# Changing a nanobody against ribosome-binding factor A

A phenylalanine presents its ring from a strand of ribosome-binding factor A, the target here, from a Clostridiales bacterium. Around it lie more strands, short loops and helices bearing both charged and greasy side chains. A nanobody directed at this surface was altered one or two residues at a time, and each design was compared with the best so far, called the working design. Every structure and binding effect described here was predicted by computation, not measured.

Target sequence: MSFRIDRLNSEMRKVIADVIDNKIKDPRVTQMVSVTNVEVAKDLKTAKVYLSIFGDEDKCKATFEAIRNAAGFIRKELSVAFSEIRSVPSLEFKLDTSMQYSSKIESILEDIKNGGGNNGN

Starting nanobody: QVQLVESGGGLVQAGGSLRLSCAASGSIDDNNIMGWYRQAPGKQRELVAAINHNGKTYYADSVKGRFTISRDNAKNTVYLQMNSLKPGDTAVYYCNLIQFYNGKARVYWGQGTQVTVSS

Structure prediction before any mutation:
């Protein structure tokens, strides 16, 4: 009956990613999506699902809204995958600003060019 | 720590083909995206193609139908098959890996490989 929240977060992330990649049929889900993190609340009633979406800004917004509108479908797929859990959490989708990594990468490259950073990581 | 090693660049005539490879080594998390960026002289680096661990792909409009990205997860290697090359494809091509660990993005770059497409 007990489970670790960290393991639940990780396992739900994998299922949600698979559903988004392979099972959502909405044609507005056109862009590559990464589920970067899942945070299930301690009471197990809600979960935050962070999405990073690749591509043109307008198409990313449309993909995000299509996924949000499919929250019920995604939750249903979770309940199938986690049948041993009495009630899977309801999902709140959030955009992960990690897609702004291109701006952060450009800043890191500028630091290297200007003699700031010294490691290649 | 992750290191990326590109290969396969070179000089090719317009209409020709090249295949780029990039092998990732080190601590690779399953939740990753591998991809190719390119930078032509005087231009900003732009995303060309990307592929996630599940095999879902993204292509820039300028390369759709001509370039194919694929990956071998067992080797942590990404490939870019570039067909019907045009002089406008001339650039340094950089392999990229983004991995997400505990909700944090970590970004790695290769050293780049030159692709030159002559008329």
């Amino acid at each position: 009956m007990s489970f670790r929240i960290d393991r639940l977060n990780s396992e739900m992330r994998k299922v949600i990613a698979d559903v988004i990649d392979n099972k959502i049929k909405d044609p507005r889900v056109t862009q590559m999506v990464s589920v970067t993190n899942v945070e299930v609340a301690k009471d197990l009633k809600t979960a935050k699902v962070y999405l990073s979406i690749f591509g043109d800004e307008d198409k990313c917004k449309a993909t995000f809204e299509a996924i949000r509108n499919a929250a019920g479908f995604i939750r249903k797929e979770l309940s199938v995958a986690f049948s041993e859990i009495r009630s899977v959490p309801s999902l709140e989708f959030k955009l992960d600003t990690s897609m702004q990594y291109s701006s952060k990468i450009e800043s890191i490259l500028e630091d290297i060019k200007n003699g700031g950073g010294n490691n290649g990581n | 720590q992750v290191q990326l090693v590109e290969s396969g660049g070179g000089l090719v005539q317009a209409g020709g083909s090249l295949r780029l490879s990039c092998a990732a080594s080190g601590s690779i998390d399953d939740n990753n995206i591998m991809g190719w960026y390119r930078q032509a002289p005087g231009k900003q680096r732009e995303l060309v193609a990307a592929i996630n661990h599940n095999g879902k792909t993204y292509y820039a409009d300028s390369v759709k139908g001509r370039f194919t990205i694929s990956r071998d997860n067992a080797k942590n290697t990404v490939y870019l098959q570039m067909n019907s090359l045009k002089p406008g494809d001339t650039a340094v091509y950089y392999c990229n890996l983004i991995q997400f660990y505990n909700g944090k993005a970590r970004v790695y770059w290769g050293q780049g490989t030159q692709v030159t497409v002559s008329s």

Residues are numbered sequentially along each chain, not by an antibody scheme. At the start, the nanobody's Ile33 and Ala50 lay against the target's Met32 and Phe54, while its Asn52 and Asn54 hydrogen-bonded to the target's Asp21.

## Ile98 to Val and Phe100 to Leu

The first design changed Ile98 to Val and Phe100 to Leu, both in CDR3, and predicted binding was much weaker. Ile98 had rested on the target's Phe54, and Phe100 on its Thr36. Both replacements were smaller and may have left gaps, but no reliable complex emerged, and their effects could not be separated.

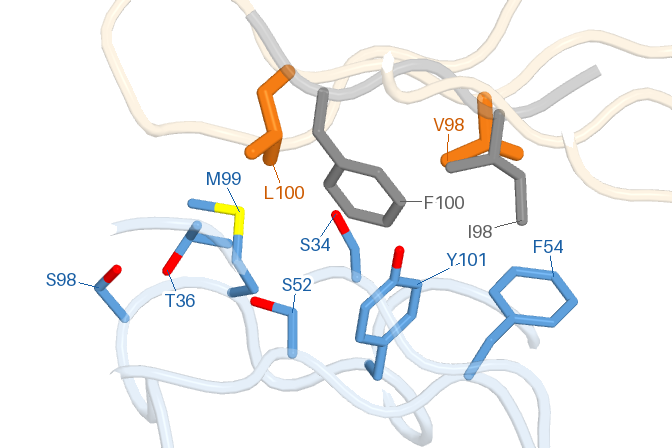
Ile98 to Val and Phe100 to Leu near the target's Thr36 and Phe54, with old side chains gray, new ones orange and target residues blue. Only one of the repeated predictions is pictured each time, with dashes for its possible hydrogen bonds; the discussion ignores those that don't recur across predictions.

## Asn52 to Gly

Changing Asn52 to Gly in CDR2 was computed to be highly unfavorable. The asparagine had hydrogen-bonded to the target's Asp21 and leaned on its Met32. Glycine has no side chain for either job, which may explain why the nanobody found no settled position.

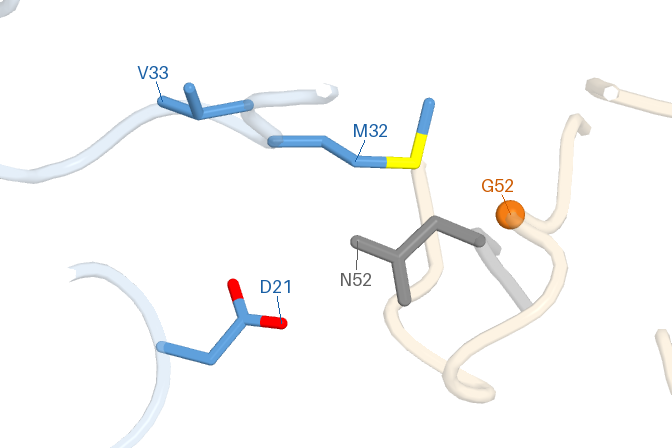
Asn52 to Gly beside the target's Asp21, Met32 and Val33.

## Phe100 to His

Phe100 to His was expected to hurt binding. The contact with the target's Thr36 gave way to an uncertain complex. Histidine keeps a ring but is more polar, so this spot may prefer a greasy side chain.

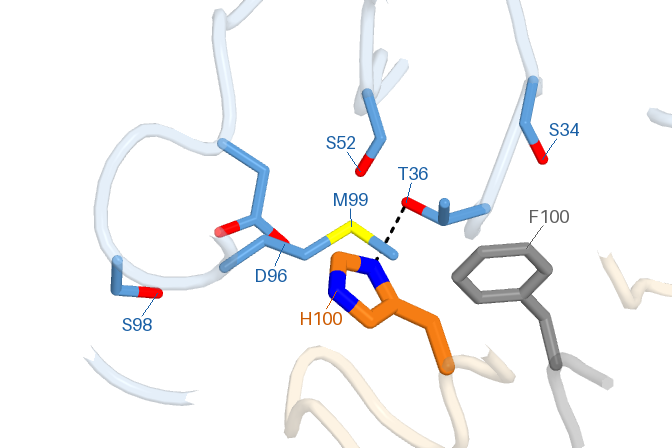
Phe100 to His near the target's Ser34, Thr36 and Ser52.

## Tyr58 to Trp

Tyr58 to Trp, in CDR2, was predicted to be neutral. Tyrosine had lain on the target's Gly55, and tryptophan also reached its Phe54 as the nanobody shifted. The extra contact brought no computed gain, so the working design stayed as it was.

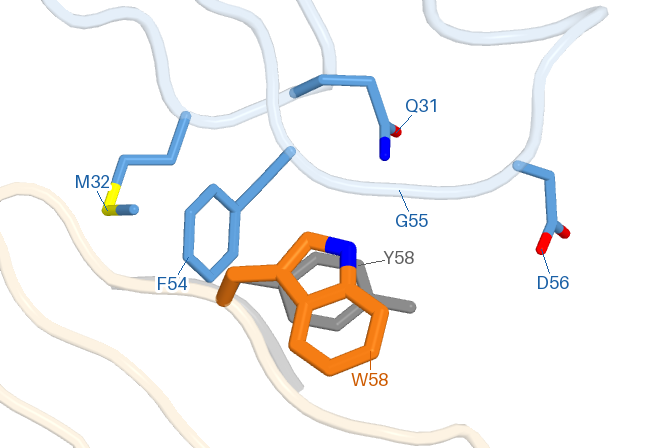
Tyr58 to Trp beside the target's Phe54 and Gly55.

## Gly103 to Asp and Val107 to Thr

With Gly103 to Asp and Val107 to Thr in CDR3, the nanobody was less likely to bind, by the model. Gly103 had only grazed the target's Thr36, Asn37 and Asp96, and Val107 its Ile105. The new arrangement was uncertain. A carboxylate near the target's Asp96 or a hydroxyl beside its isoleucine could each have been costly.

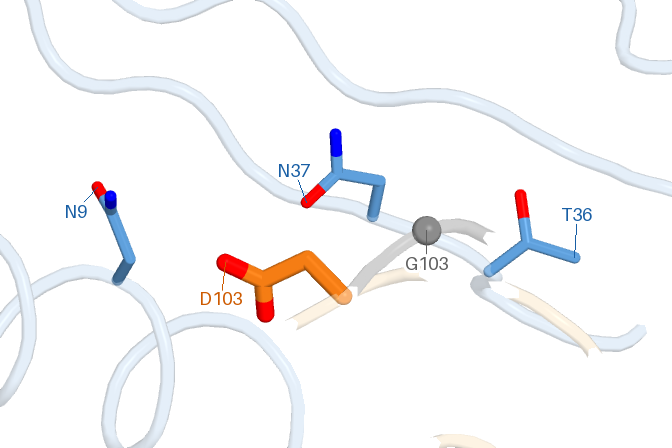
Gly103 to Asp near the target's Thr36 and Asn37.

## Asn52 to Ser

Predicted binding was weaker after changing Asn52 to Ser, and no dependable complex formed. Serine can hydrogen-bond, but it was perhaps too short to do so here while also covering the target's Met32.

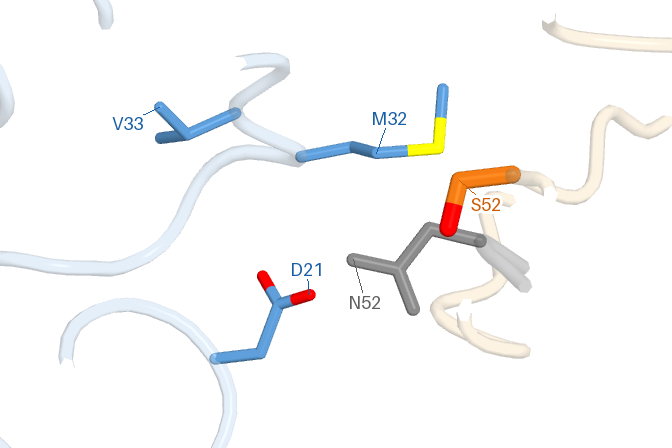
Asn52 to Ser beside the target's Asp21 and Met32.

## Asn52 to Ser and Asn96 to Asp

Pairing Asn52 to Ser with Asn96 to Asp was predicted to be severely deleterious, again without a trustworthy complex. The drop exceeded that for serine alone, suggesting that the aspartate added a cost. The nanobody's Asn96, in CDR3, had no persistent target contact to explain this.

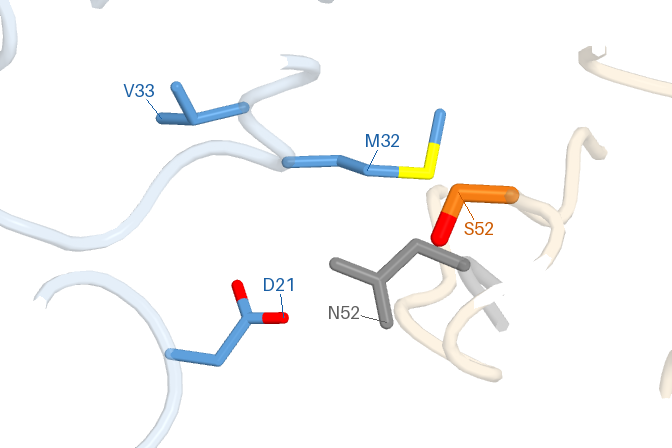
Asn52 to Ser near the target's Asp21, Met32 and Val33.

## Asn31 to Arg and Asn102 to Tyr

Asn31 to Arg in CDR1, with Asn102 to Tyr in CDR3, made predicted binding much stronger. Asn31 had touched the target's Arg13 and hydrogen-bonded to the backbone of its Val35. Arginine lay along the target's Arg13 and Thr36 and bonded to the Thr36 backbone, despite the neighboring positive charge. Asn102 had made no lasting contact, whereas tyrosine spread its ring over the target's Asn37, Tyr50 and Asp96.

The nanobody shifted: its Gly103 backbone gained a hydrogen bond to the target's Asp96, and its Phe100 left the target's Thr36. The longer side chains plausibly engaged surface that the asparagines could not reach, though neither could be credited alone. Both changes entered the working design.

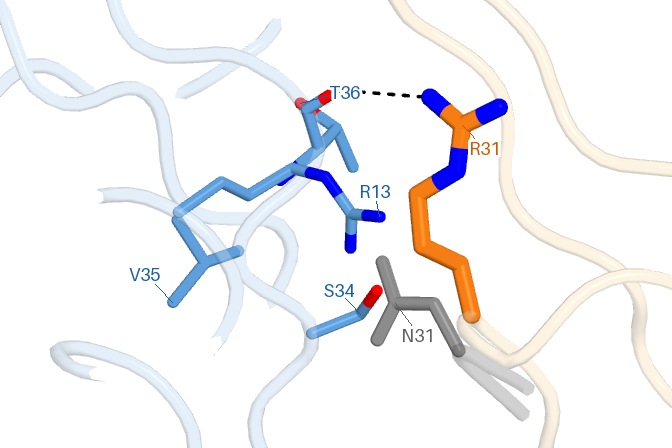
Asn31 to Arg beside the target's Arg13, Val35 and Thr36.

## Asp30 to Trp

Asp30 to Trp, in CDR1, was expected to hurt binding badly. In the working design, the aspartate formed a salt bridge with the target's Arg13. Tryptophan replaced that charge with bulk, a likely reason why no convincing complex remained.

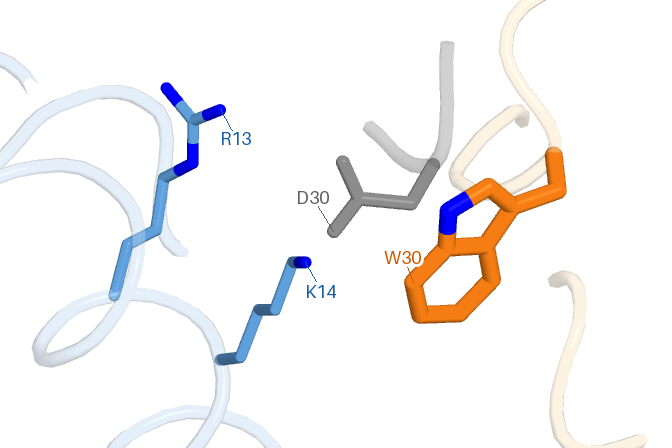
Asp30 to Trp near the target's Arg13 and Lys14.

## Ile98 to Val

On its own, Ile98 to Val was computed to be strongly unfavorable. Isoleucine had reached the target's Phe54, but valine kept no consistent contact, and the nanobody moved. A single carbon's worth of reach apparently mattered here.

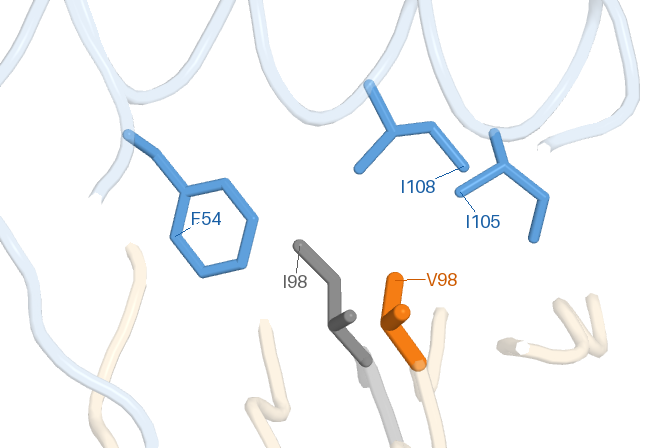
Ile98 to Val near the target's Phe54, Ile105 and Ile108.

## Lys56 to Phe and Lys104 to Glu

Lys56 to Phe in CDR2 and Lys104 to Glu in CDR3 were together predicted to be beneficial. Lys56 had merely brushed the target's Asp21, Val29 and Met32, while phenylalanine settled against its Asp21, Thr30 and Met32. Glu104, like the lysine before it, only skimmed the target's Asp96 and Ser98. The nanobody shifted, bringing its Phe100 onto the target's Met99. Burying the new ring is a plausible explanation, but it was not tested separately. Both changes were carried forward.

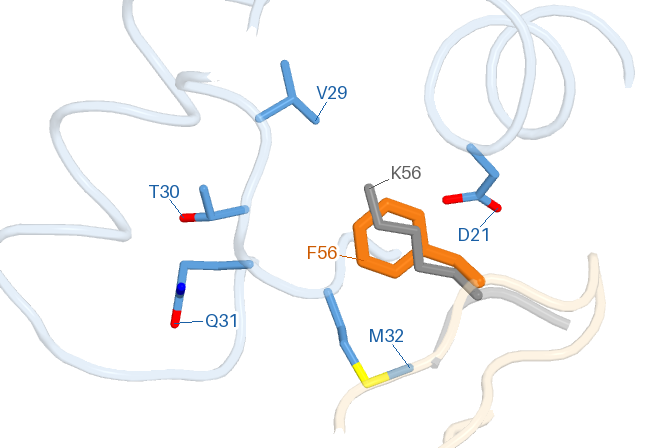
Lys56 to Phe beside the target's Asp21, Thr30 and Met32.

## Asp30 to Gln and Phe100 to Tyr

The design with Asp30 to Gln and Phe100 to Tyr was far less likely to bind, by the model, and had no clear placement. Glutamine could not preserve the salt bridge to the target's Arg13. Tyrosine added a hydroxyl to a ring that had fitted against the target's Ser34, Ser52 and Met99. Either could have been responsible.

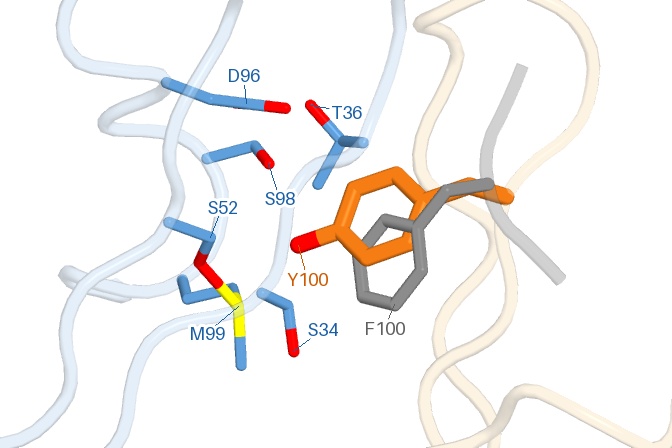
Phe100 to Tyr near the target's Ser34, Ser52 and Met99.

## Arg31 to Phe and Asn54 to Arg

Predicted binding became much weaker with Arg31 to Phe and Asn54 to Arg, and the complex was unresolved. Phenylalanine's side chain could not replace the hydrogen bond to the target's Thr36 backbone. Asn54, in CDR2, had fitted against and hydrogen-bonded to the target's Asp21. Arginine offered a complementary charge there but may have been too long.

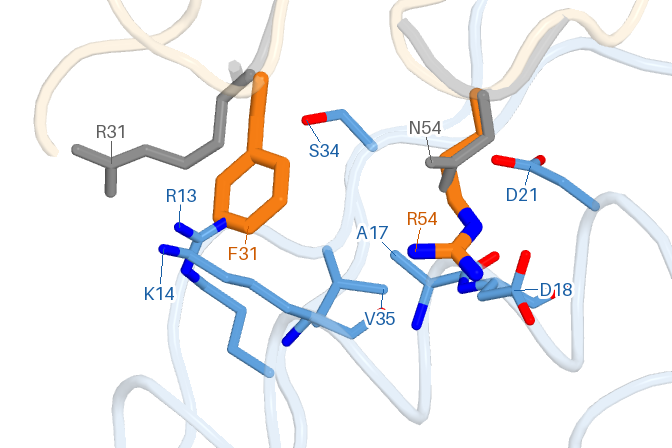
Arg31 to Phe and Asn54 to Arg, overlaid on the earlier design's pose, near the target's Arg13 and Asp21.

## Tyr58 to Met

Tyr58 to Met was expected to help binding. By this stage the tyrosine made only glancing contact with the target's Met32, and methionine nestled against it. Across the interface, the nanobody's Ile98 gained contact with the target's Ile105, and its Val107 with the target's Ile108. Given the earlier neutral tryptophan, a flexible nonpolar chain may suit this spot better than extra ring area. Met58 joined the working design.

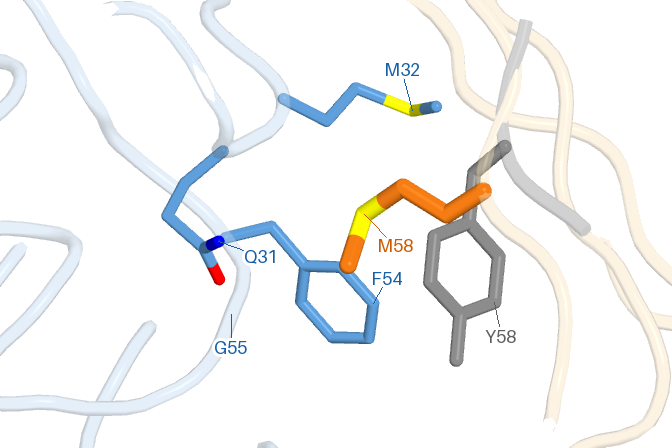
Tyr58 to Met beside the target's Met32 and Phe54.

## Asn52 to Trp and Phe100 to Met

Asn52 to Trp with Phe100 to Met was computed to be very unfavorable. No credible complex appeared. Tryptophan may have crowded the space by the target's Asp21 and Met32, while methionine removed the ring lying on its Ser34 and Ser52. The blame could not be divided.

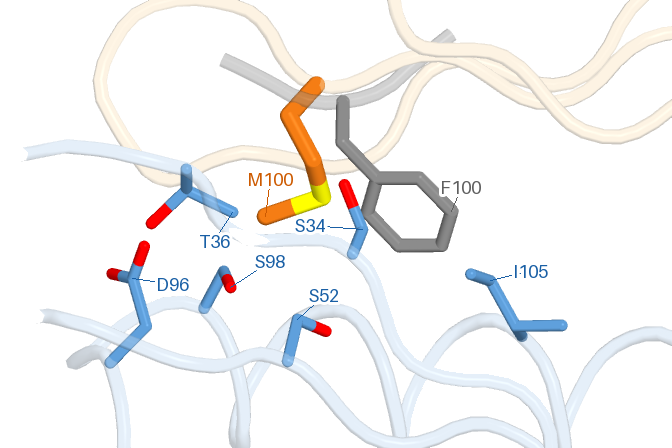
Phe100 to Met, overlaid on the earlier design's pose, near the target's Ser34 and Ser52.

## Arg31 to Asn and Tyr102 to Pro

Reverting Arg31 to Asn while changing Tyr102 to Pro was predicted to be deleterious. Asparagine hydrogen-bonded to the target's Arg13 and Val35 backbone but gave up Thr36. Proline kept the target's Asn37 and lost its Tyr50 and Asp96. As the nanobody moved, its Ile98 left the target's Phe54 and Ile105, and its Gly103 lost the bond to the target's Asp96. These losses seem to have outweighed the new hydrogen bonds.

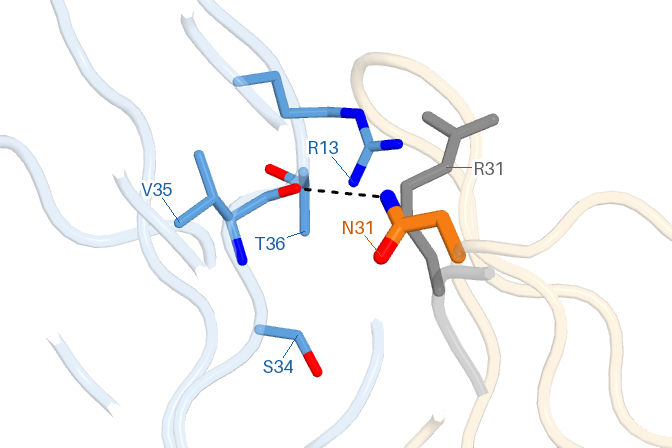
Arg31 to Asn beside the target's Arg13, Val35 and Thr36.

## Asn52 to His and Phe56 to Asn

Asn52 to His and Phe56 to Asn left predicted binding about the same. Histidine stayed on the target's Met32 and traded the Asp21 hydrogen bond for bonds to its Ser34 and Val33 backbone. Asn56 only grazed the target's Met32 and Asn121, surrendering the ring's broad contact. The nanobody's Phe100 gained the target's Phe54, while its Arg31 left Thr36 and its Ala50 left Met32. Gains and losses may have balanced, and the bond from position 52 to Asp21 was evidently replaceable. Neither change was kept.

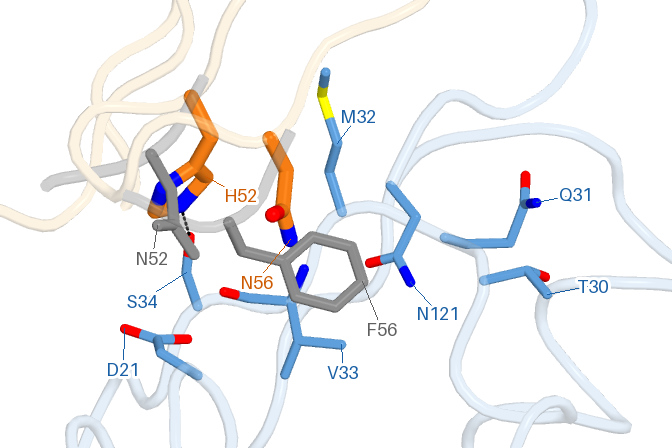
Asn52 to His and Phe56 to Asn near the target's Asp21, Met32, Val33 and Ser34.

## Ile51 to Val and Phe100 to Leu

Ile51 to Val in CDR2, with Phe100 to Leu, was predicted to be neutral. Either residue at position 51 hardly reached the target's Met32. Leucine exchanged the ring's contacts with the target's Ser34 and Ser52 for one with Met99. An aromatic side chain therefore seemed dispensable here, hinting that Val98 had driven the first design's loss. The working design was unchanged.

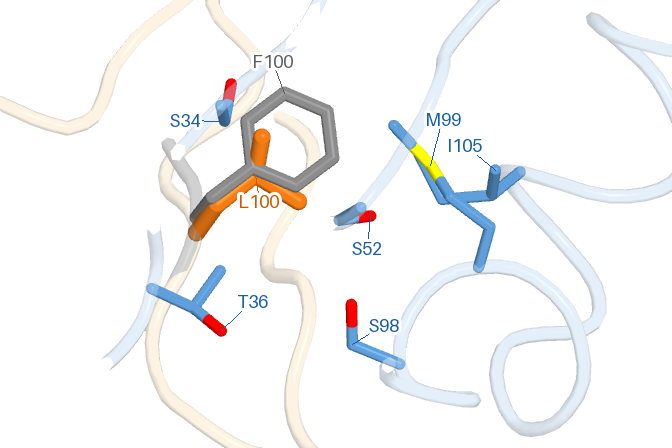
Phe100 to Leu near the target's Ser34, Ser52 and Met99.

## Ile33 to Arg

Ile33 to Arg, in CDR1, made the nanobody much less likely to bind, by the model. Isoleucine had bridged the target's Met32 and Phe54. A long, charged side chain probably fitted poorly on that greasy patch, and no well-defined complex remained.

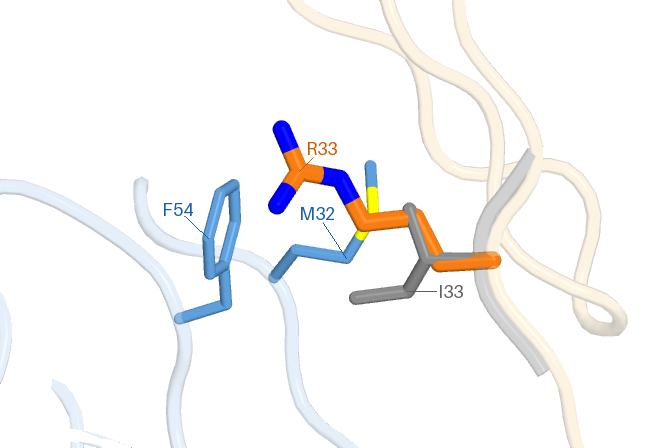
Ile33 to Arg, overlaid on the earlier design's pose, beside the target's Met32 and Phe54.

## What this target wants from a binder

The best design carried five changes: Asn31 to Arg, Lys56 to Phe, Tyr58 to Met, Asn102 to Tyr and Lys104 to Glu. Its interface was modelled with confidence, and its predicted binding was much stronger than at the start.

Final nanobody: QVQLVESGGGLVQAGGSLRLSCAASGSIDDRNIMGWYRQAPGKQRELVAAINHNGFTMYADSVKGRFTISRDNAKNTVYLQMNSLKPGDTAVYYCNLIQFYYGEARVYWGQGTQVTVSS

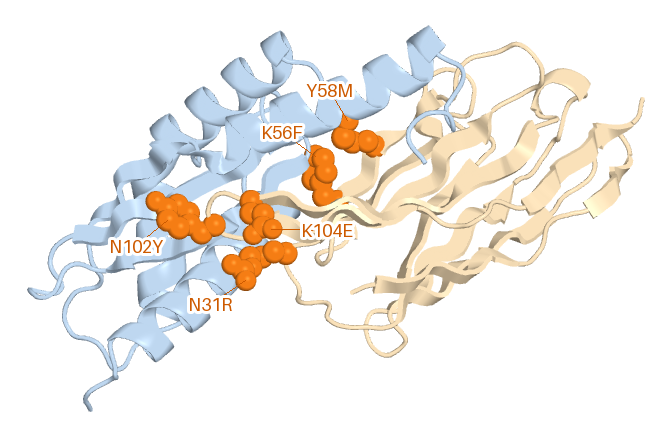
The final complex, with the target pale blue, the nanobody pale orange and side chains that differ from the start as orange spheres.

The predictions favor nonpolar cover for the target's Met32 and Phe54, supplied by the nanobody's Ile33, Ala50, Phe56, Met58 and Ile98. Ile98, Ala105 and Val107 extend that cover to the target helix bearing Ile105 and Ile108. The nanobody's position 100 appears to suit a greasy residue, with Phe or Leu serving in the later designs.

Around this core, the predictions favor an acid at nanobody position 30, facing the target's Arg13, and medium-sized hydrogen-bonding residues at 52 and 54, near its Asp21. They also favor Arg31 and Tyr102 as a pair, reaching the target's Thr36, Asn37, Tyr50 and Asp96, with the nanobody's Gly103 backbone bonding to that aspartate.

On the nanobody, they argue against shortening Ile98, putting a charge at 33, shrinking 52 to Gly or Ser, placing His at 100, or giving up the salt bridge at 30.